An arginine on a loop, directly after a run of acidic residues, is the landmark of this site on an archaeal DUF2299 domain-containing protein. Beside the loop lie strands bearing a mix of aromatic and charged side chains. The binder is a nanobody. Every structure and every effect on binding described here comes from a computational model's judgment of the interface, and none is measured.

Target sequence: MEDETVPQTTGEARERIKSWLTEERLLKETVEDERLSFHFACEYPVGSGRHMNVFQPKDHEDLIVIFSRIRLVDLHKNALAAMPQKEKERLIWQMRYDLLFRESSFEMEMKEGELEGFRFTRELYADGLNKNLFMDAIRENFKGELYVIWKFQEVFGEGQAARISGPPEPMYC

Starting nanobody: QLQLVESGGGLVQAGGSMRLSCAASRNVSYYEMGWHRQAPGKQRELVAKIEGDYIDYADSVKGRFTISRDNTKNTVYLQMNSLKVEDTAVYYCAAGYFFSDDLYWGQGTQVTVSS

Numbering runs sequentially along each chain and follows no antibody scheme. At the start, the binder's Y104 and D102 meet the landmark arginine, target R35, while binder R26 pairs with its acidic neighbours D33 and E34. The binder's F98 and F99, in CDR3, lie against target F55 and F67, and binder E32 and E51 form salt bridges with target R69 and R71. Each mutant is made from the best design so far, the incumbent, and compared with it.

Y104S, in CDR3, ranks worse than the starting design. The tyrosine hydrogen-bonds to target D33, E34 and R35 and rests against the latter two, whereas serine makes no lasting contact. The backbone hydrogen bond from binder D102 to target R35 goes too. Serine keeps a hydroxyl, but is probably too short to deliver it to the loop.

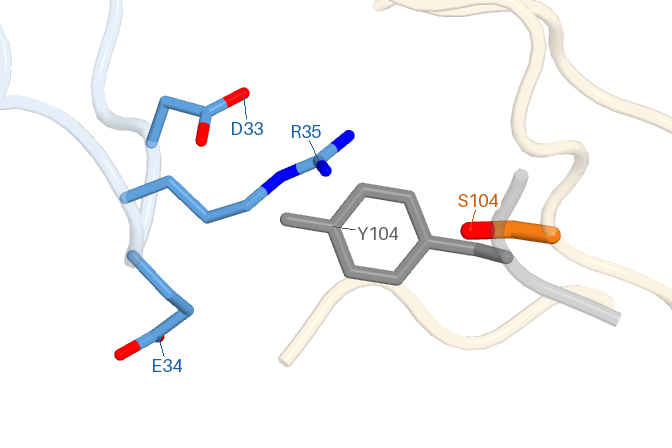
Y104S beside target D33, E34 and R35, with the old side chain in gray, the new one in orange and target residues in blue. Throughout, dashed lines are the polar contacts of just the one model drawn; the text follows the consensus of the predictions, so the two can differ.

S100P, also in CDR3, improves predicted binding and becomes the incumbent. The serine has no steady partner, while proline sits against target R119. Binder F98 gains contact with target L36, although F99 leaves target F55. Proline restricts the backbone as well as offering a nonpolar ring, so either loop shape or the new packing could be responsible.

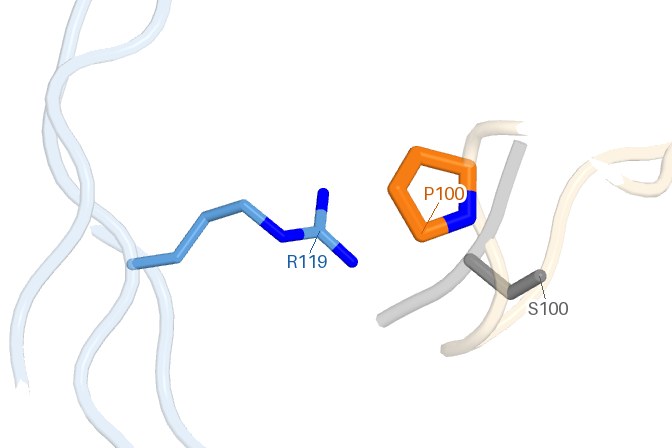
S100P with target R119.

With P100G, predicted binding is reduced. The contact with target R119 disappears, binder F98 leaves target L36, and binder D102 loses its hydrogen bond and salt bridge to target R35. Glycine has no side chain to pack and may loosen the loop. Proline stays.

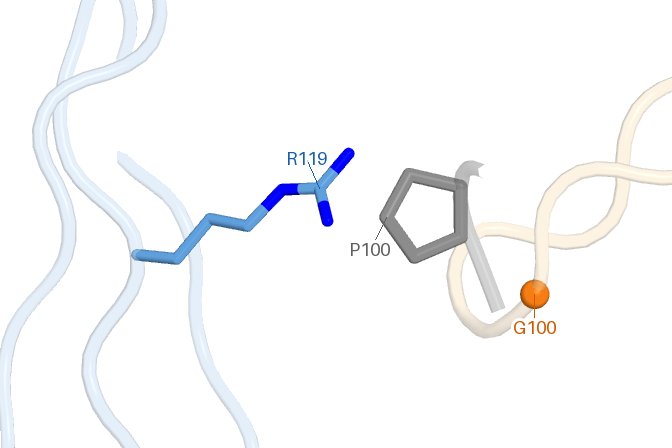
P100G with target R119.

The CDR1 mutant E32Q ranks far worse. The binder's glutamate forms salt bridges with target R69 and R71, which glutamine only grazes, and some CDR3 packing on target R35 and L36 is also lost. Because the two side chains are nearly the same size, this is a useful comparison: it points to the negative charge as what matters.

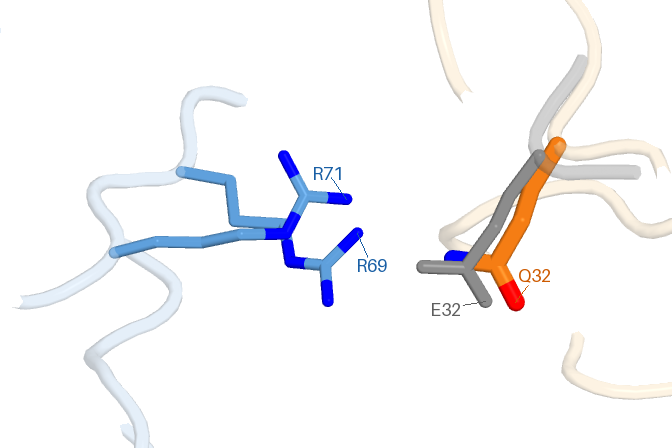
The binder's E32Q with target R69 and R71.

Y97L ranks better and is carried forward. Although this CDR3 tyrosine lies against target D33 and L36 in the starting design, in the incumbent it merely brushes target R69 and R119. Leucine settles against target D33 and H39, and binder D102 packs against target R35 as F99 leaves it. A smaller nonpolar side chain seems to fit more comfortably where the target's loop meets its strands.

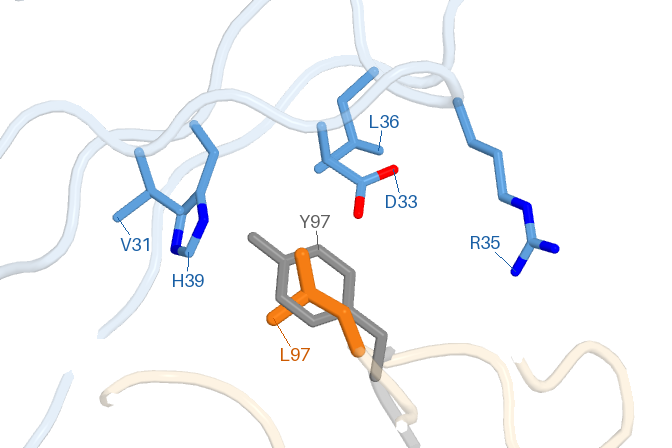
Y97L among target V31, D33, R35, L36 and H39.

Together, Y54L and F98I greatly reduce predicted binding. Leucine at 54, in CDR2, still leans on target R71. At 98, phenylalanine spans target L36, H39, N53, F55 and F67 and makes a backbone hydrogen bond to R119, but isoleucine keeps only H39 and F55. The binder also shifts on the target. The shrunken contact at 98 is a plausible cause, though the two edits cannot be separated.

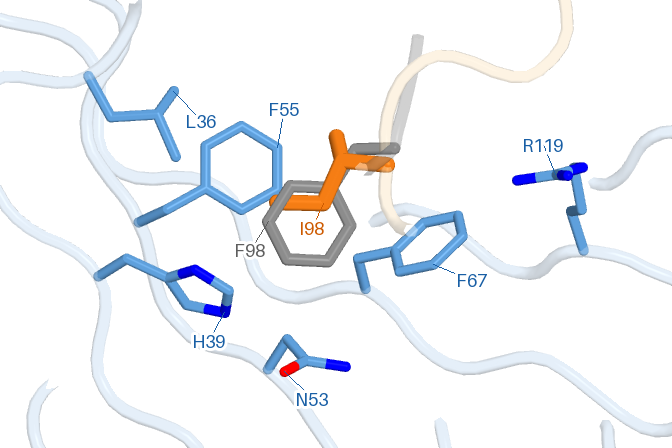
F98I with target L36, H39, N53, F55, F67 and R119.

The mutant carrying F98K and D102Y ranks far worse than the incumbent. The model cannot place it reliably, so there are no new contacts to interpret. Chemically, one edit brings a charge to a largely nonpolar patch, and the other removes the acid that pairs with target R35. Either or both could be at fault.

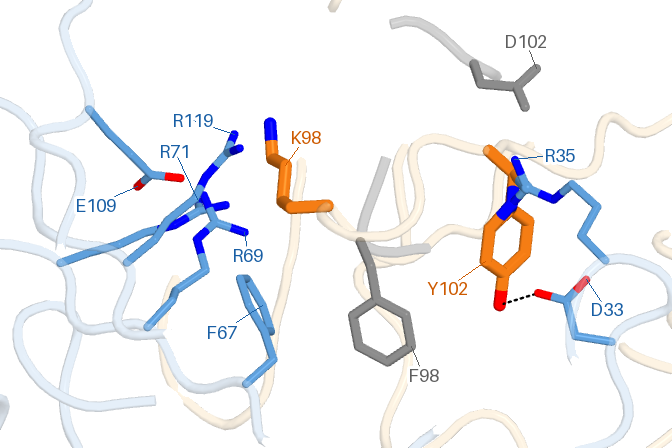
F98K and D102Y with target D33, R35, F67, R69, R71, E109 and R119.

Y30L, in CDR1, ranks worse. Tyrosine covers target E29, V31 and A41 and hydrogen-bonds to E29, while leucine touches only V31. This surface is part charged and part nonpolar, and leucine apparently serves just the nonpolar part.

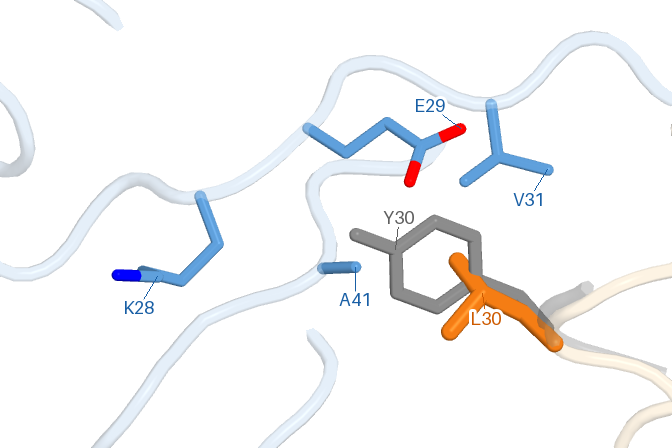
Y30L with target K28, E29, V31 and A41.

Combining L97S with P100D reduces predicted binding. Leucine's packing on target D33 and H39 and proline's on R119 give way to a hydrogen bond from serine and a salt bridge from aspartate, both to target R35. The binder moves, losing backbone hydrogen bonds to target R35, K111 and R119. The new polar contacts seem not to repay these losses, though neither edit can be blamed alone.

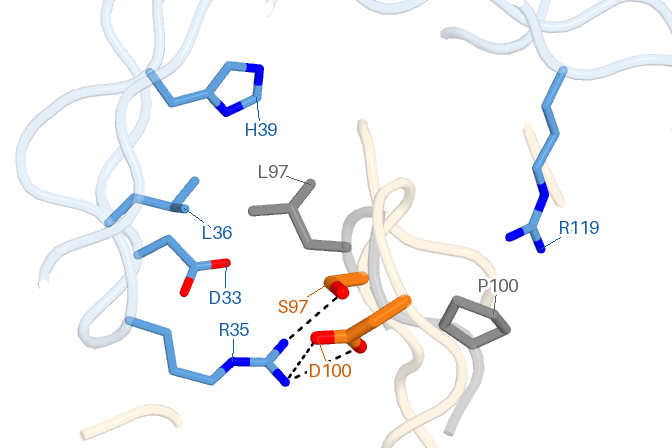
L97S and P100D with target D33, R35, L36, H39 and R119.

G52L with F98P ranks better, and both edits join the incumbent. In CDR2, leucine reaches target H51, where glycine has no stable contact. Proline at 98 keeps only target F67 from phenylalanine's broad footprint. Around it, binder F99 picks up target P57 and binder P100 moves from target R119 to R35, while binder Y30 loses its hydrogen bond to target E29. The gain could come from the added leucine, a reshaped CDR3 or both. In this combination, at least, a residue as well connected as F98 proves replaceable.

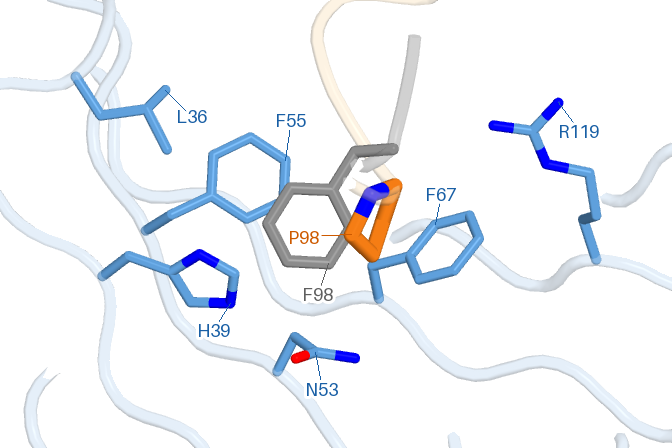
F98P with target L36, H39, N53, F55, F67 and R119.

Predicted binding is reduced by Y54K. Lysine lies along target R71 as tyrosine does, but lacks its hydrogen bond to target E116. Nearby, binder D56 switches its salt bridge from target K111 to R71. The missing bond and a positive charge placed beside an arginine are both likely costs.

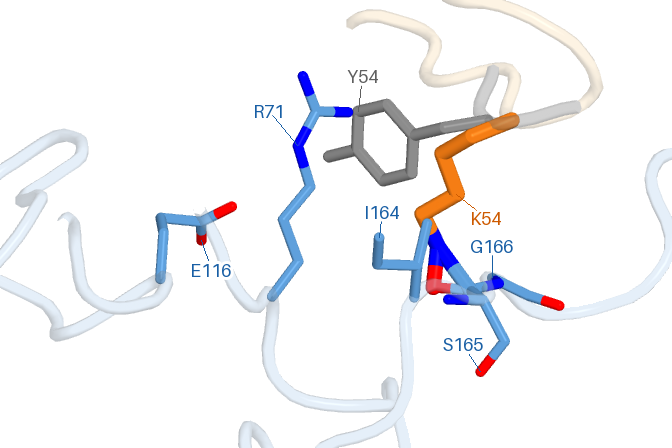
Y54K with target R71, E116, I164, S165 and G166.

Y104W ranks far worse. Tryptophan still rests on target E34 and R35 and hydrogen-bonds to E34, but tyrosine's hydrogen bonds to D33 and R35 are gone. Binder R26 and Y31 lose their polar links to target D33 as well. Since serine also ranks below tyrosine here, the position probably needs both the ring and the hydroxyl at its tip.

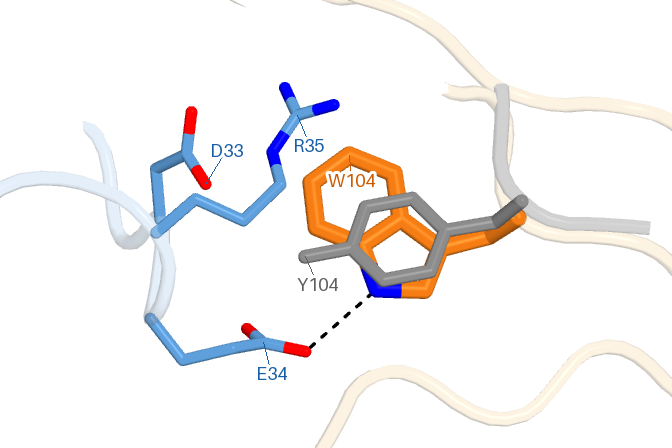
Y104W with target D33, E34 and R35.

Y30Q leaves predicted binding essentially unchanged, so the incumbent keeps its tyrosine. Glutamine covers the same target residues, E29, V31 and A41, and both it and binder S29 gain hydrogen bonds to E29. Set beside Y30L, this suggests that reach and a polar tip count for more than an aromatic ring.

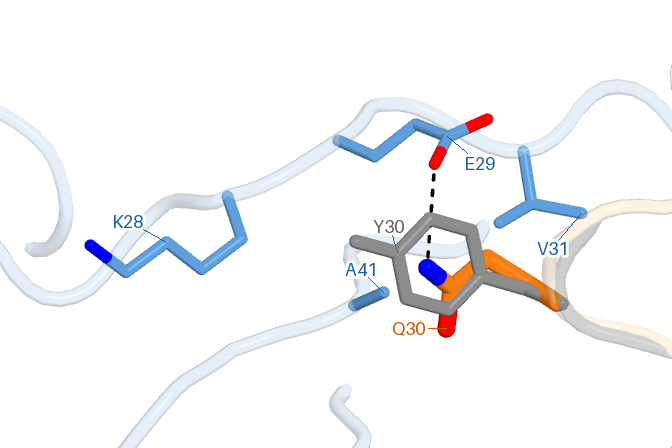
Y30Q with target K28, E29, V31 and A41.

P100S, a return to the starting residue, ranks about level with the incumbent and is not adopted. Proline's packing on target R35 dwindles to a glancing touch, while binder F99 trades target P57 for H39, N53 and F67. That repacking may compensate, or the proline now at 98 may already restrain the loop. The worth of an edit can change once its neighbours do.

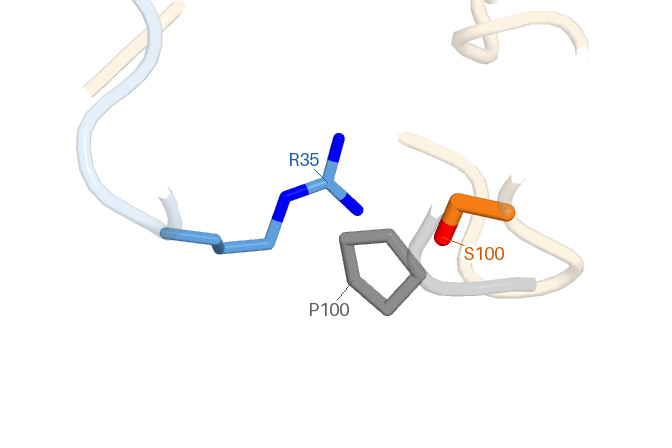
P100S with target R35.

R26N, in CDR1, makes no appreciable difference to predicted binding, and arginine is retained. It forms salt bridges with target D33 and E34 and a hydrogen bond to the backbone of target E32, all of which asparagine gives up. Binder Y104 also lets go of target E34, while binder Y30 gains target H51. The contacts do not explain why so much loss costs so little.

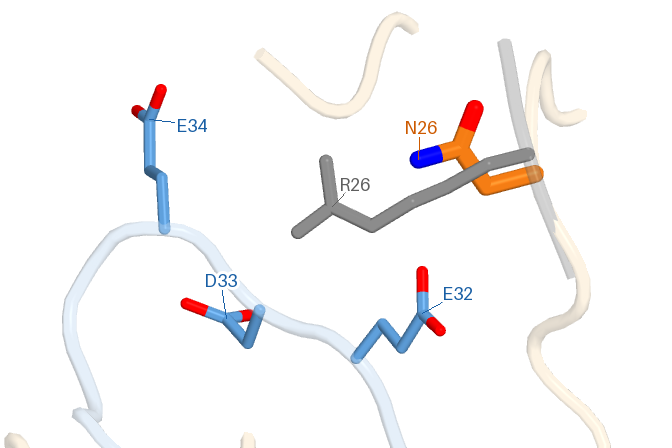
R26N with target E32, D33 and E34.

The L97H mutant ranks worse. Leucine here touches target V31, D33 and H39. Histidine loses V31 but adds L36, F55 and a hydrogen bond to H39. Meanwhile binder F99 loses target L36 and P57, and binder R26 its salt bridge to target D33. The ring may be winning its contacts at its neighbours' expense.

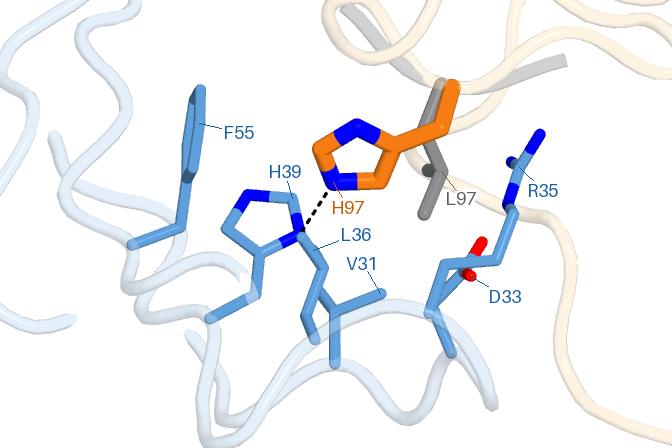
L97H among target V31, D33, R35, L36, H39 and F55.

When E51D and Y54S are made together in CDR2, predicted binding is sharply reduced. Glutamate bridges target R69 and R71, but the shorter aspartate reaches only R71. Serine hydrogen-bonds to R71, giving up tyrosine's packing there and its bond to target E116. Both edits shorten a side chain, so lost reach is a reasonable reading, with each one's share unknown.

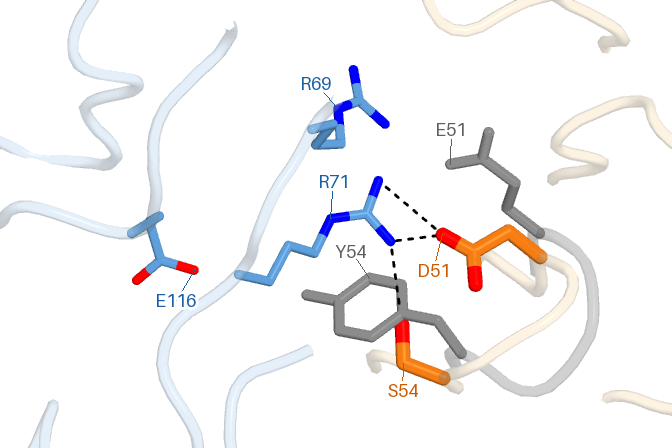
E51D and Y54S with target R69, R71 and E116.

The best design overall carries G52L, Y97L, F98P and S100P. It ranks far better than the start, and its interface is predicted with confidence.

Final nanobody: QLQLVESGGGLVQAGGSMRLSCAASRNVSYYEMGWHRQAPGKQRELVAKIELDYIDYADSVKGRFTISRDNTKNTVYLQMNSLKVEDTAVYYCAAGLPFPDDLYWGQGTQVTVSS

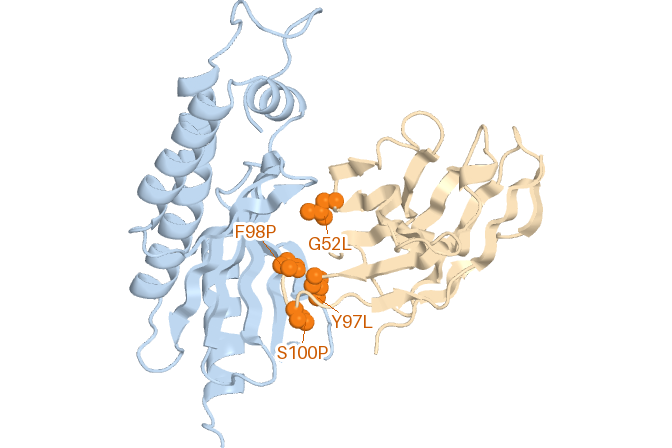
The whole final complex, with the target in pale blue, the binder in pale orange and the side chains that differ from the start as orange spheres.

Against this target, the predictions favor a binder with polar anchors flanking a nonpolar CDR3. One anchor is a tyrosine at 104, whose ring and hydroxyl suit target D33, E34 and R35. The other is a negative charge at binder position 32 facing target R69 and R71, supported by tyrosine at 54 and, on less direct evidence, glutamate at 51. Between them, the favored arrangement has leucine at 97 against target V31, D33 and H39, phenylalanine at 99 over target L36, F55 and P57, and proline at 98 on target F67, introduced together with leucine at 52 on target H51.

There is more freedom at binder position 26, which tolerates asparagine, at 30, which accepts tyrosine or glutamine, and at 100, where serine matches proline in the final loop. The predictions argue against neutralizing binder E32, replacing Y104 with serine or tryptophan, shortening 51 and 54 together, or placing lysine at 54, histidine at 97, leucine at 30 or glycine at 100.